A nanobody against Lct26, mutant by mutant

Our starting design was a nanobody of 126 residues, modelled against Lct26, a protein from Actinomycetes. The target sequence may be just one domain of that protein.

Here is the target: MAPTGVTRSRLHDILATHIGLEPEVVDGATDSSLADLGVDSIGLIELQKAVSDEYDTELPDEAHAWSLDQIIDHLNSTTRKAS

And here is the starting nanobody: QVQLQESGGGLVQAGGSLRLSCAASERISSNYTMGWFRQGPGKEREFAAAILWRNGITYYADSVKGRFTISRDNDKNTVYLQMNSLKPDDTAVYYCAARADGSFVGARREEVYDYWGQGTQVTVSS

Predicted starting complex, target first:
């Protein structure tokens, strides 16, 4: 089975489970970056690890300054495969 | 060491509005998260809203989103909770809380907040 694309719902789950950042926080601040919401460098490393484990791809350090939508777009561009 | 004092609670009819205030004993630094929690009769204390002092970004529980607004006044060292369209289910003791960490990571959990007010009662009658 080819990998499925990264969805907002799945990334919410990863953020909540691994980082402790609840979906309501992210959805209430759609233009805010992880850094704006108070995710520090340790939190970013945890996110990078969870993404690597789940999708076998690398979330770059620049993602700290990205919104959730930008993170989703990036991951879908790097993990998406023909289905 | 921060001391928090809530005020503005009271009895209000369903559909009404109240504004709660939370005054802090010292200047709140940019590294703080401020929150409101509430505890209804026979229930556990639950998260209602939070604000990052640094940038004013807000975060709400689903149960109050669209009806409650958290805000801050740097000059008065005060956090507010404007509660509109109140329902009987909003009846609770409302607590102001402060976290010496400007982060929404874990901000729904009362364990991450270092300082607490004594609470103010809000009663919404039908």
């Amino acid at each position: 089975m080819a990998p499925t694309g990264v969805t907002r719902s799945r990334l919410h789950d990863i953020l909540a489970t691994h980082i402790g950042l609840e979906p309501e926080v992210v959805d209430g601040a759609t233009d805010s970056s992880l850094a704006d919401l108070g995710v520090d460098s340790i939190g970013l490393i945890e996110l990078q690890k969870a993404v690597s484990d789940e999708y076998d791809t690398e979330l770059p350090d620049e993602a700290h300054a990205w919104s959730l939508d930008q993170i989703i777009d990036h991951l879908n561009s790097t993990t998406r495969k023909a289905s | 060491q921060v001391q928090l004092q809530e005020s503005g609670g009271g009895l209000v009819q369903a559909g009404g509005s109240l504004r709660l205030s939370c005054a802090a004993s010292e200047r709140i630094s940019s590294n703080y998260t401020m929150g409101w929690f509430r505890q209804g009769p026979g229930k556990e204390r639950e998260f209602a809203a939070a604000i990052l002092w640094r940038n004013g970004i807000t975060y709400y529980a689903d149960s109050v989103k669209g009806r409650f607004t958290i805000s801050r006044d740097n000059d008065k060292n005060t956090v507010y909770l404007q509660m509109n369209s109140l329902k009987p289910d909003d009846t609770a003791v409302y607590y102001c809380a402060a976290r010496a960490d400007g982060s929404f990571v874990g901000a729904r959990r009362e364990e991450v907040y270092d300082y607490w007010g004594q609470g103010t009662q809000v009663t919404v009658s039908s």

Every structure and every change in binding that follows came from a computer model judging predicted interfaces, and none was measured. Residues are numbered straight along each chain, with no antibody numbering scheme.

The nanobody sat on two short stretches of the target, roughly I19 to V25 and D36 to V39. From its CDR2, L52 rested on target L37, I57 on D36 and L37, and Y59 on E24 and V25, while R54 and N55 hydrogen-bonded to the backbone of D36. Framework residue D62 lay near the similarly charged target E24.

From CDR3, S103 lay against target G38 and hydrogen-bonded to its backbone. F104 leaned on target V25 and paired its backbone with that of L37, V105 covered I19, G20 and V39, and G106 paired its backbone with that of G20. R108 touched target E22 and formed a salt bridge with E24.

We begin in CDR2. Basically, Y59G pushed predicted binding upward. The tyrosine had rested on target E24 and V25, and the glycine only grazed them, but binder F104 now reached target L37 with a packing contact. Perhaps removing the ring let the surrounding residues settle more closely on the target. This mutant became the current lead.

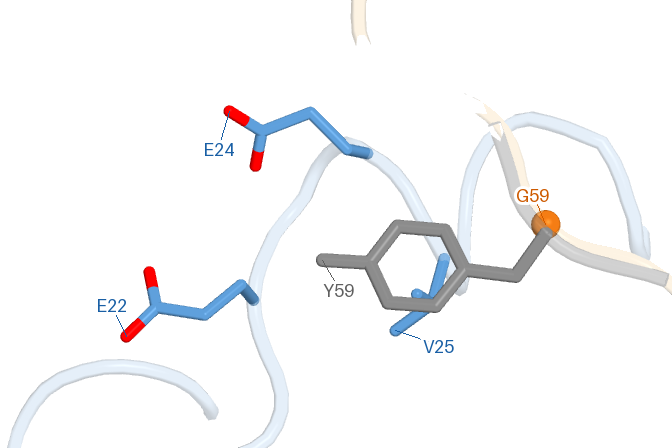
Y59G beside target E22, E24 and V25, with the old side chain in gray, the new one in orange and the target's residues in blue. These views use one predicted model apiece and draw its polar contacts as dashes; the text counts only contacts that most of the models share.

In the T58S/A107F variant, predicted recognition of the target was far poorer. T58, in CDR2, had only brushed target V25, and A107, in CDR3, had no lasting contact. After the change, the model could not place the nanobody reliably. A phenylalanine may have been too bulky for that spot in the loop, but the mutations came together, so we cannot blame either alone. Both were dropped.

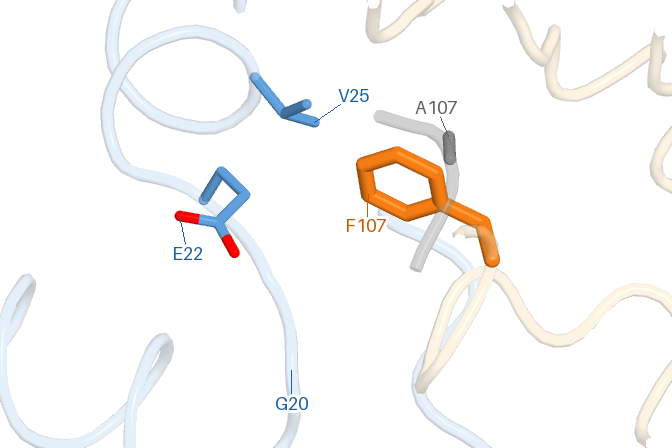
A107F with target G20, E22 and V25.

With S103A in place, the binder was predicted to underperform the current lead by a wide margin. This CDR3 serine had nestled against target G38 and hydrogen-bonded to its backbone, and the alanine mutant had no dependable binding arrangement. Alanine is simply serine without the hydroxyl, which suggests that this small polar group was an important anchor. The serine stayed.

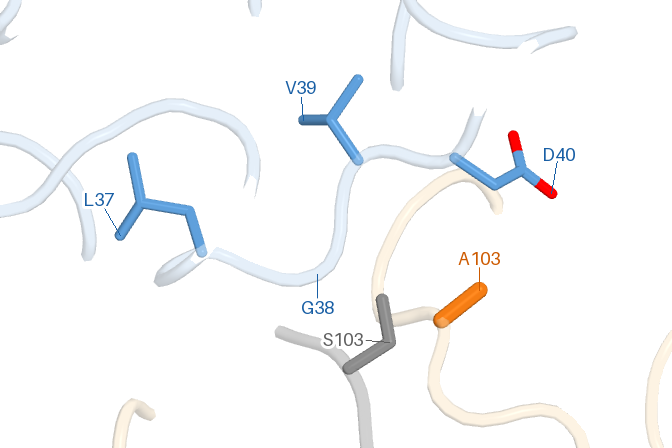
S103A with target L37, G38, V39 and D40.

The binder was next changed by G106R, also in CDR3. What followed for predicted binding was enhancement. The arginine kept the glycine's backbone hydrogen bond with target G20 and added packing against that residue. A target glycine leaves its backbone exposed, so a long side chain can lie across it. A positive charge may also suit this acidic region, although R106 showed no salt bridge. The current lead now carried Y59G/G106R.

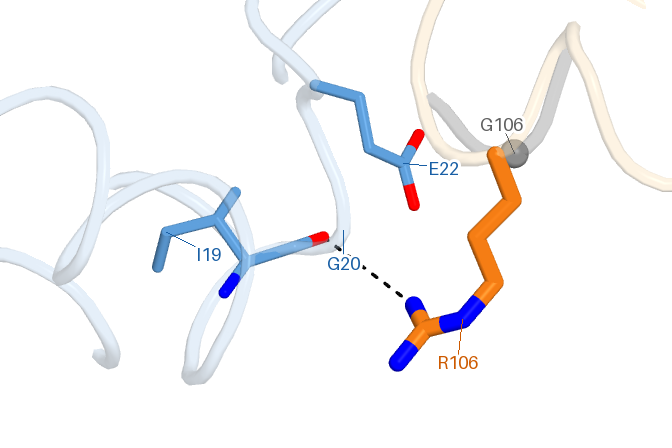
G106R with target I19, G20 and E22.

Basically, S103N moved the computed binding downward. The asparagine still lay against target G38, but the serine's hydrogen bond was gone, and binder V105 lost its contact with target V39. So being polar was apparently not enough. The longer side chain probably put its amide in the wrong place for that bond and nudged the loop. The current lead was unchanged.

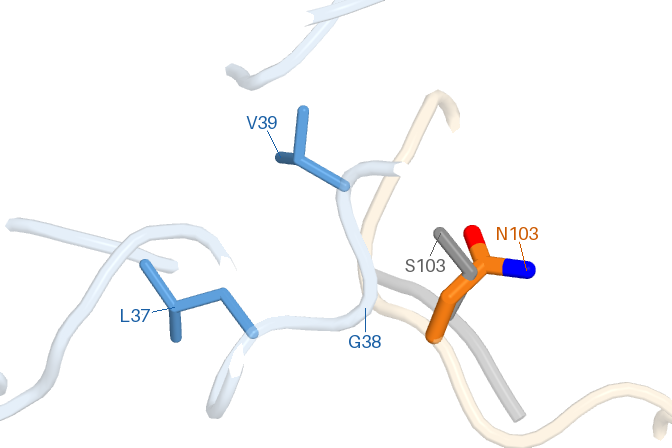
S103N with target L37, G38 and V39.

In the G59Y variant, which put the original tyrosine back, modelled recognition of the target was poorer. The ring regained its seat on target E24 and V25, where glycine had made little contact. Meanwhile, binder R108 and R109 lost the salt bridges they had been making with target E22. Extra contact at one position seems to have cost better ones nearby, and we kept the glycine.

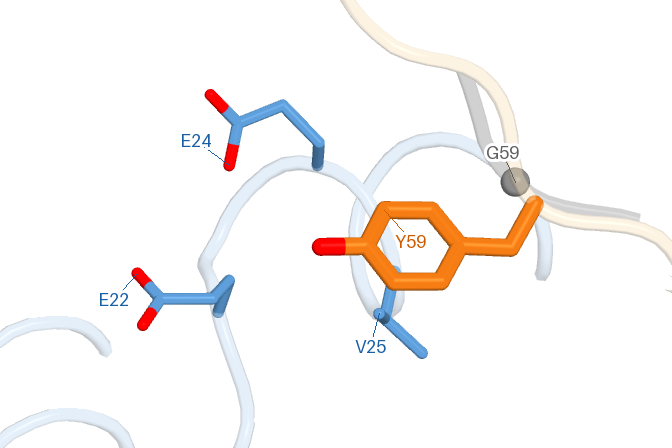
G59Y with target E22, E24 and V25.

With T58R in place, the binder roughly matched the current lead in predicted binding. The arginine skimmed target V25, much as the threonine had, so its length and charge found no partner. The salt bridge from binder R109 to target E22 disappeared at no evident cost, which suggests it was dispensable. The mutation was not carried forward.

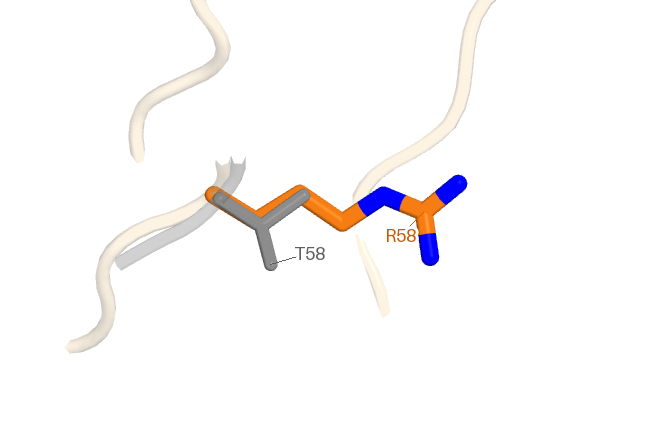
T58R, with no target residue close enough to be drawn.

Then the binder was changed by S103F, and what followed in the prediction was severe impairment. Where serine had fitted against target G38, the phenylalanine left the model unable to settle on a complex. The ring cannot replace the hydroxyl's hydrogen bond, and it probably had too little room so close to the target backbone. S103 remained.

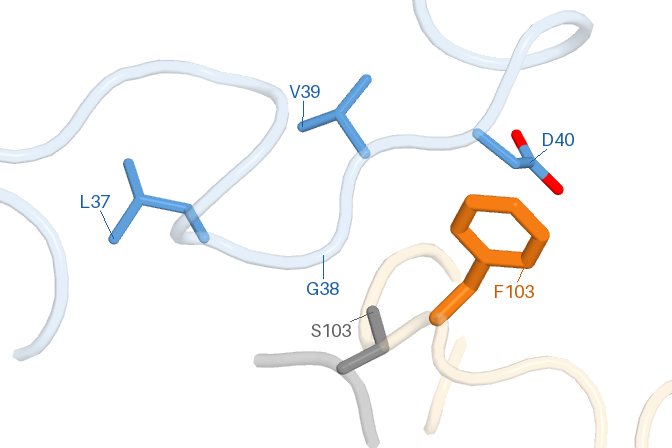
S103F with target L37, G38, V39 and D40.

One residue along, F104S basically sent predicted binding sharply downward. The phenylalanine had packed against target V25 and L37 while making a backbone hydrogen bond with L37. With serine, no convincing complex emerged. Serine has the same backbone groups, so the likely trouble was leaving those greasy target side chains without a hydrophobic partner. The mutant was discarded.

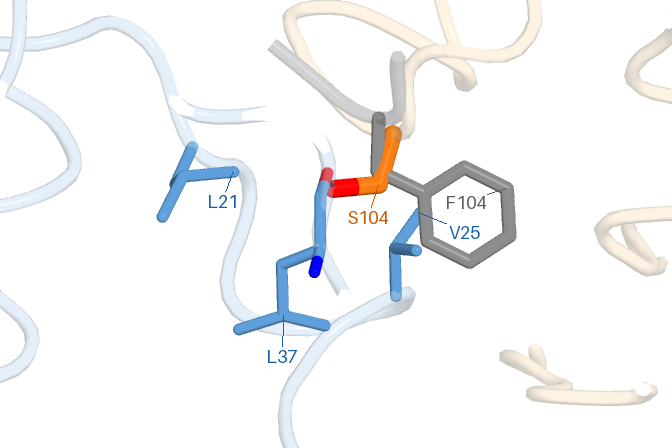
F104S with target L21, V25 and L37.

In the L52E variant, recognition of the target was computed to be much poorer. This CDR2 leucine had rested on target L37, and with glutamate the nanobody's placement became uncertain. A carboxylate is a poor companion for leucine, and here it would also sit near the negative charge of target D36. Either could account for the result, and L52 stayed.

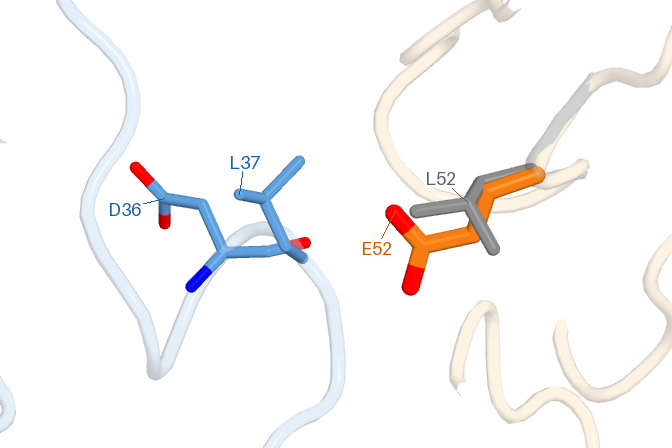
L52E, laid onto the earlier design's pose, with target D36 and L37.

With S103H in place, the binder fell far short of the current lead in the model. The serine's contacts with target G38 gave way to an arrangement too uncertain to interpret. Histidine can form hydrogen bonds, but its ring presumably could not fit where the hydroxyl did. Together with alanine, asparagine and phenylalanine, this pointed to a need for both small size and a well-placed polar group. Again we kept serine.

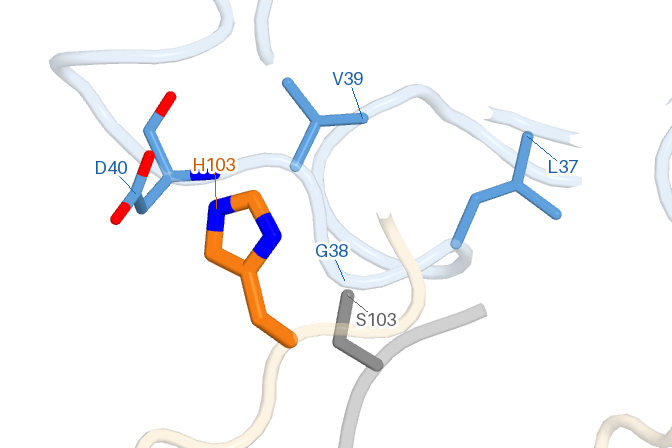
S103H with target L37, G38, V39 and D40.

The binder was then changed at two CDR3 positions by F104L/A107P. What followed was a predicted enhancement. The leucine kept the backbone bond with target L37, but packed on V26 where the phenylalanine had packed on V25 and L37. The proline now pressed against target V25, which the alanine had hardly reached. The framework joined in too, with binder Y60 pairing its backbone with that of target V25, and binder K65 hydrogen-bonding to the backbone of E24.

Notice that this came despite the loss of salt bridges from binder R108 to target E24 and from R109 to E22. Closer hydrophobic fit and new backbone bonds may have outweighed them, and proline may have stiffened the loop. We cannot divide the credit between the mutations. Both joined Y59G/G106R in the current lead.

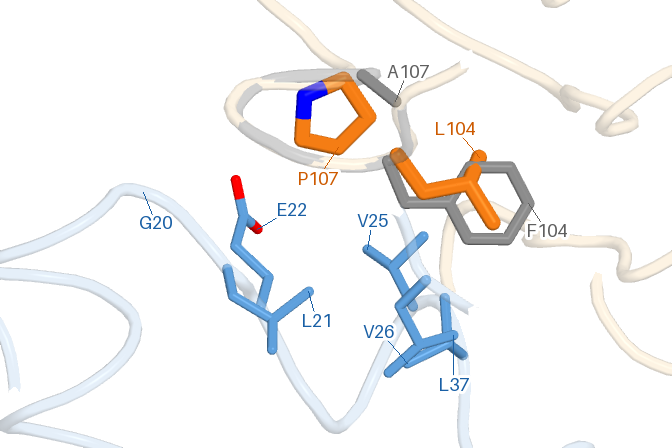
F104L/A107P with target G20, L21, E22, V25, V26 and L37.

Basically, L52Y drove the expected binding steeply downward. Leucine had still been resting on target L37, and the tyrosine mutant found no trustworthy position on the target. Tyrosine offers plenty of nonpolar surface, but it is longer and flatter, and ends in a hydroxyl. Since glutamate also fared badly, this spot seemed to call for a compact hydrophobic side chain. The leucine was retained.

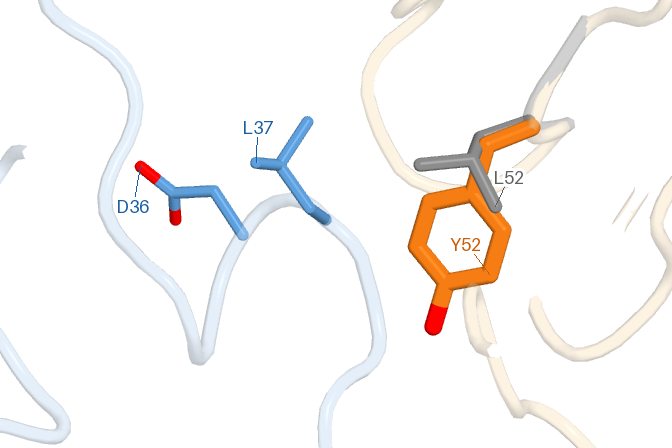
L52Y, laid onto the earlier design's pose, with target D36 and L37.

In the N55T/T58W variant, predicted recognition was far poorer. N55 had hydrogen-bonded to the backbone of target D36, whereas threonine held no consistent contact. The tryptophan merely grazed target E24 and V25, as T58 had grazed V25 and V26. Elsewhere, the binder lost contacts that the current lead made, from F47 to target V25, from L52 to L37 and from R54 to the backbone of A35.

Binder L104 gained target V25 and R108 recovered its salt bridge with E24, but D62 also came close to that same negative charge. The CDR2 side seems to have loosened, though we cannot say which mutation was responsible. Neither was kept.

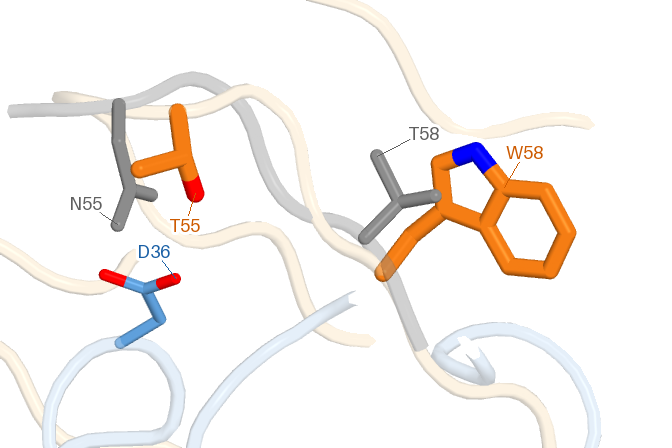
N55T/T58W with target D36.

With G59I in place, the binder was computed to underperform the current lead badly. Glycine had only skirted target V25 and V26, while isoleucine packed against E22, E24 and V25, and binder L104 picked up V25 as well. Yet binder F47 lost target V25, L52 lost L37, and R54 lost its bond to A35. Like tyrosine, isoleucine probably acted as a wedge, touching the target itself while displacing other contacts. G59 stayed.

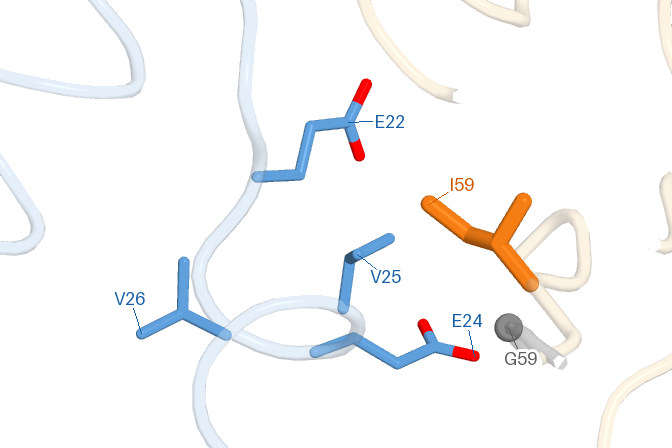
G59I with target E22, E24, V25 and V26.

Back in CDR3, the binder was changed by V105E/R106E, and the predicted consequence was a large impairment. In the current lead, V105 covered target G20, L21 and V39, while R106 lay on G20 and hydrogen-bonded to the backbones of I19 and G20. The double mutant yielded no credible complex. Putting negative charges onto a nonpolar patch next to target E22 was plausibly costly, although their separate effects are unknown. We dropped both.

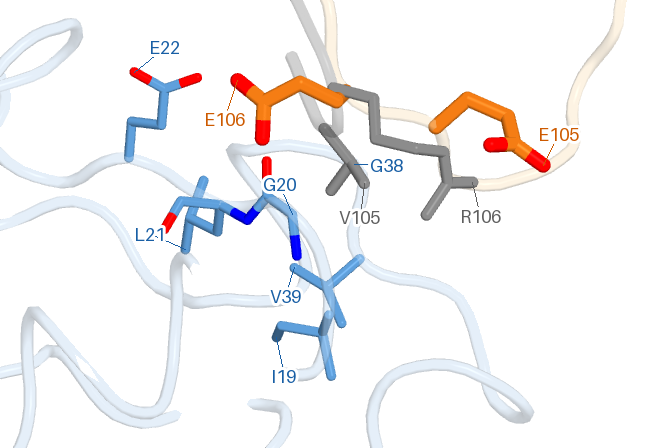
V105E/R106E, laid onto the earlier design's pose, with target I19, G20, L21, E22, G38 and V39.

Basically, L104V pulled modelled binding a long way down. Leucine had reached target V26 while its backbone bonded to L37, and with valine the model could not dock the nanobody with any certainty. Valine is hydrophobic too, but it is shorter and branches close to the backbone. Phenylalanine and leucine had both served here while serine and valine had not, so reach probably mattered along with greasiness. L104 remained.

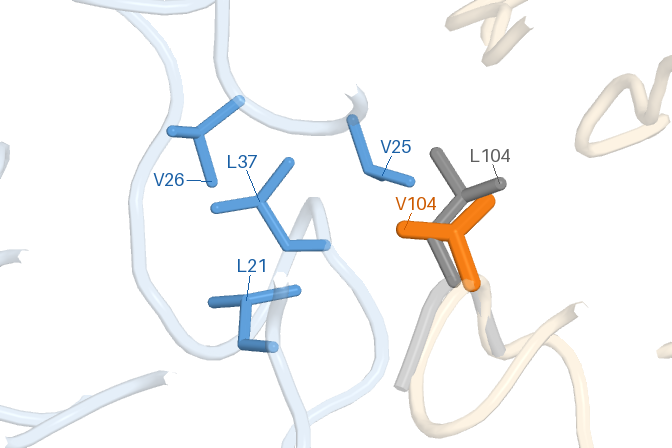
L104V with target L21, V25, V26 and L37.

In the R54H/G59R variant, predicted recognition of the target was much poorer. R54 had hydrogen-bonded to the backbones of target A35 and D36, and G59 had sat just off V25 and V26. The mutant's position on the target was left unresolved. Histidine may have been too short to make those bonds, and arginine may have crowded position 59, but this pair cannot separate the two. The current lead stood.

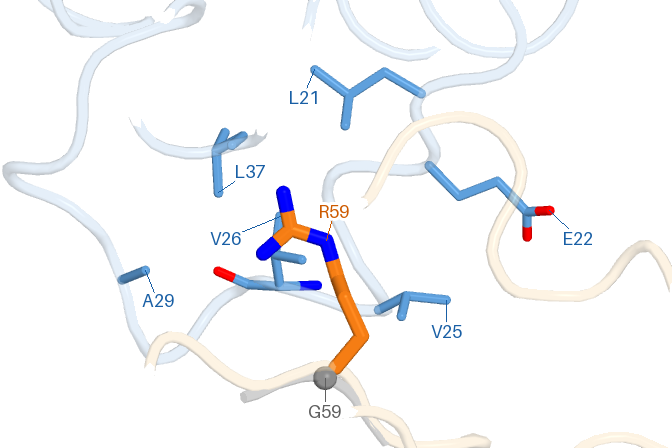
G59R, laid onto the earlier design's pose, with target L21, E22, V25, V26, A29 and L37.

The best design overall was therefore Y59G/F104L/G106R/A107P. It was predicted to bind far better than the starting nanobody, and the model was confident about its interface.

Here is its sequence: QVQLQESGGGLVQAGGSLRLSCAASERISSNYTMGWFRQGPGKEREFAAAILWRNGITGYADSVKGRFTISRDNDKNTVYLQMNSLKPDDTAVYYCAARADGSLVRPRREEVYDYWGQGTQVTVSS

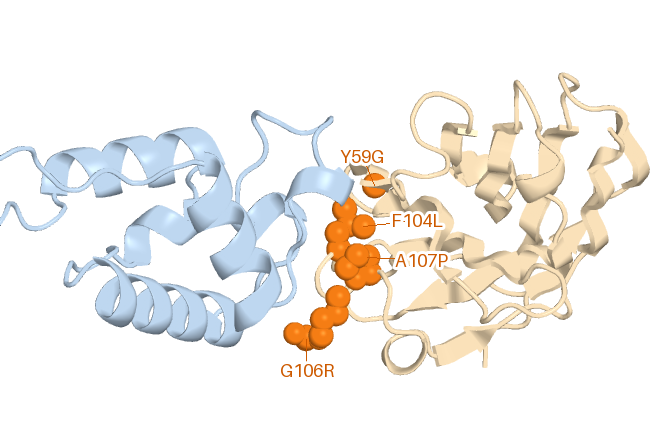
The whole final complex, with the target in pale blue, the binder in pale orange and the side chains that differ from the start as orange spheres.

So what did this target want from a binder? The predictions favored hydrophobic packing combined with hydrogen bonds to the target's backbone. In CDR3, that meant serine at 103 against target G38, and a hydrophobic side chain with enough reach at 104, where leucine met V26. The best design also had valine at 105 over target G20, L21 and V39, arginine at 106 along I19 and G20, proline at 107 on V25, and R108 in a salt bridge with E22.

In CDR2, the predictions favored leucine at 52 on target L37 and glycine at 59, with I57 packing on D36 and L37, R54 bonding to the backbones of A35 and D36, and N55 to that of D36. The framework completed the interface, with F47 and Y60 at target V25 and K65 at E24 and D27, though these were never mutated.

The predictions argued against replacing S103, shortening 104 to valine or serine, putting glutamate or tyrosine at 52, filling the space at 59, and making 105 and 106 acidic together. Individual salt bridges could be given up, and what the model favored most consistently was a close fit around the target's valines, L37 and exposed backbone.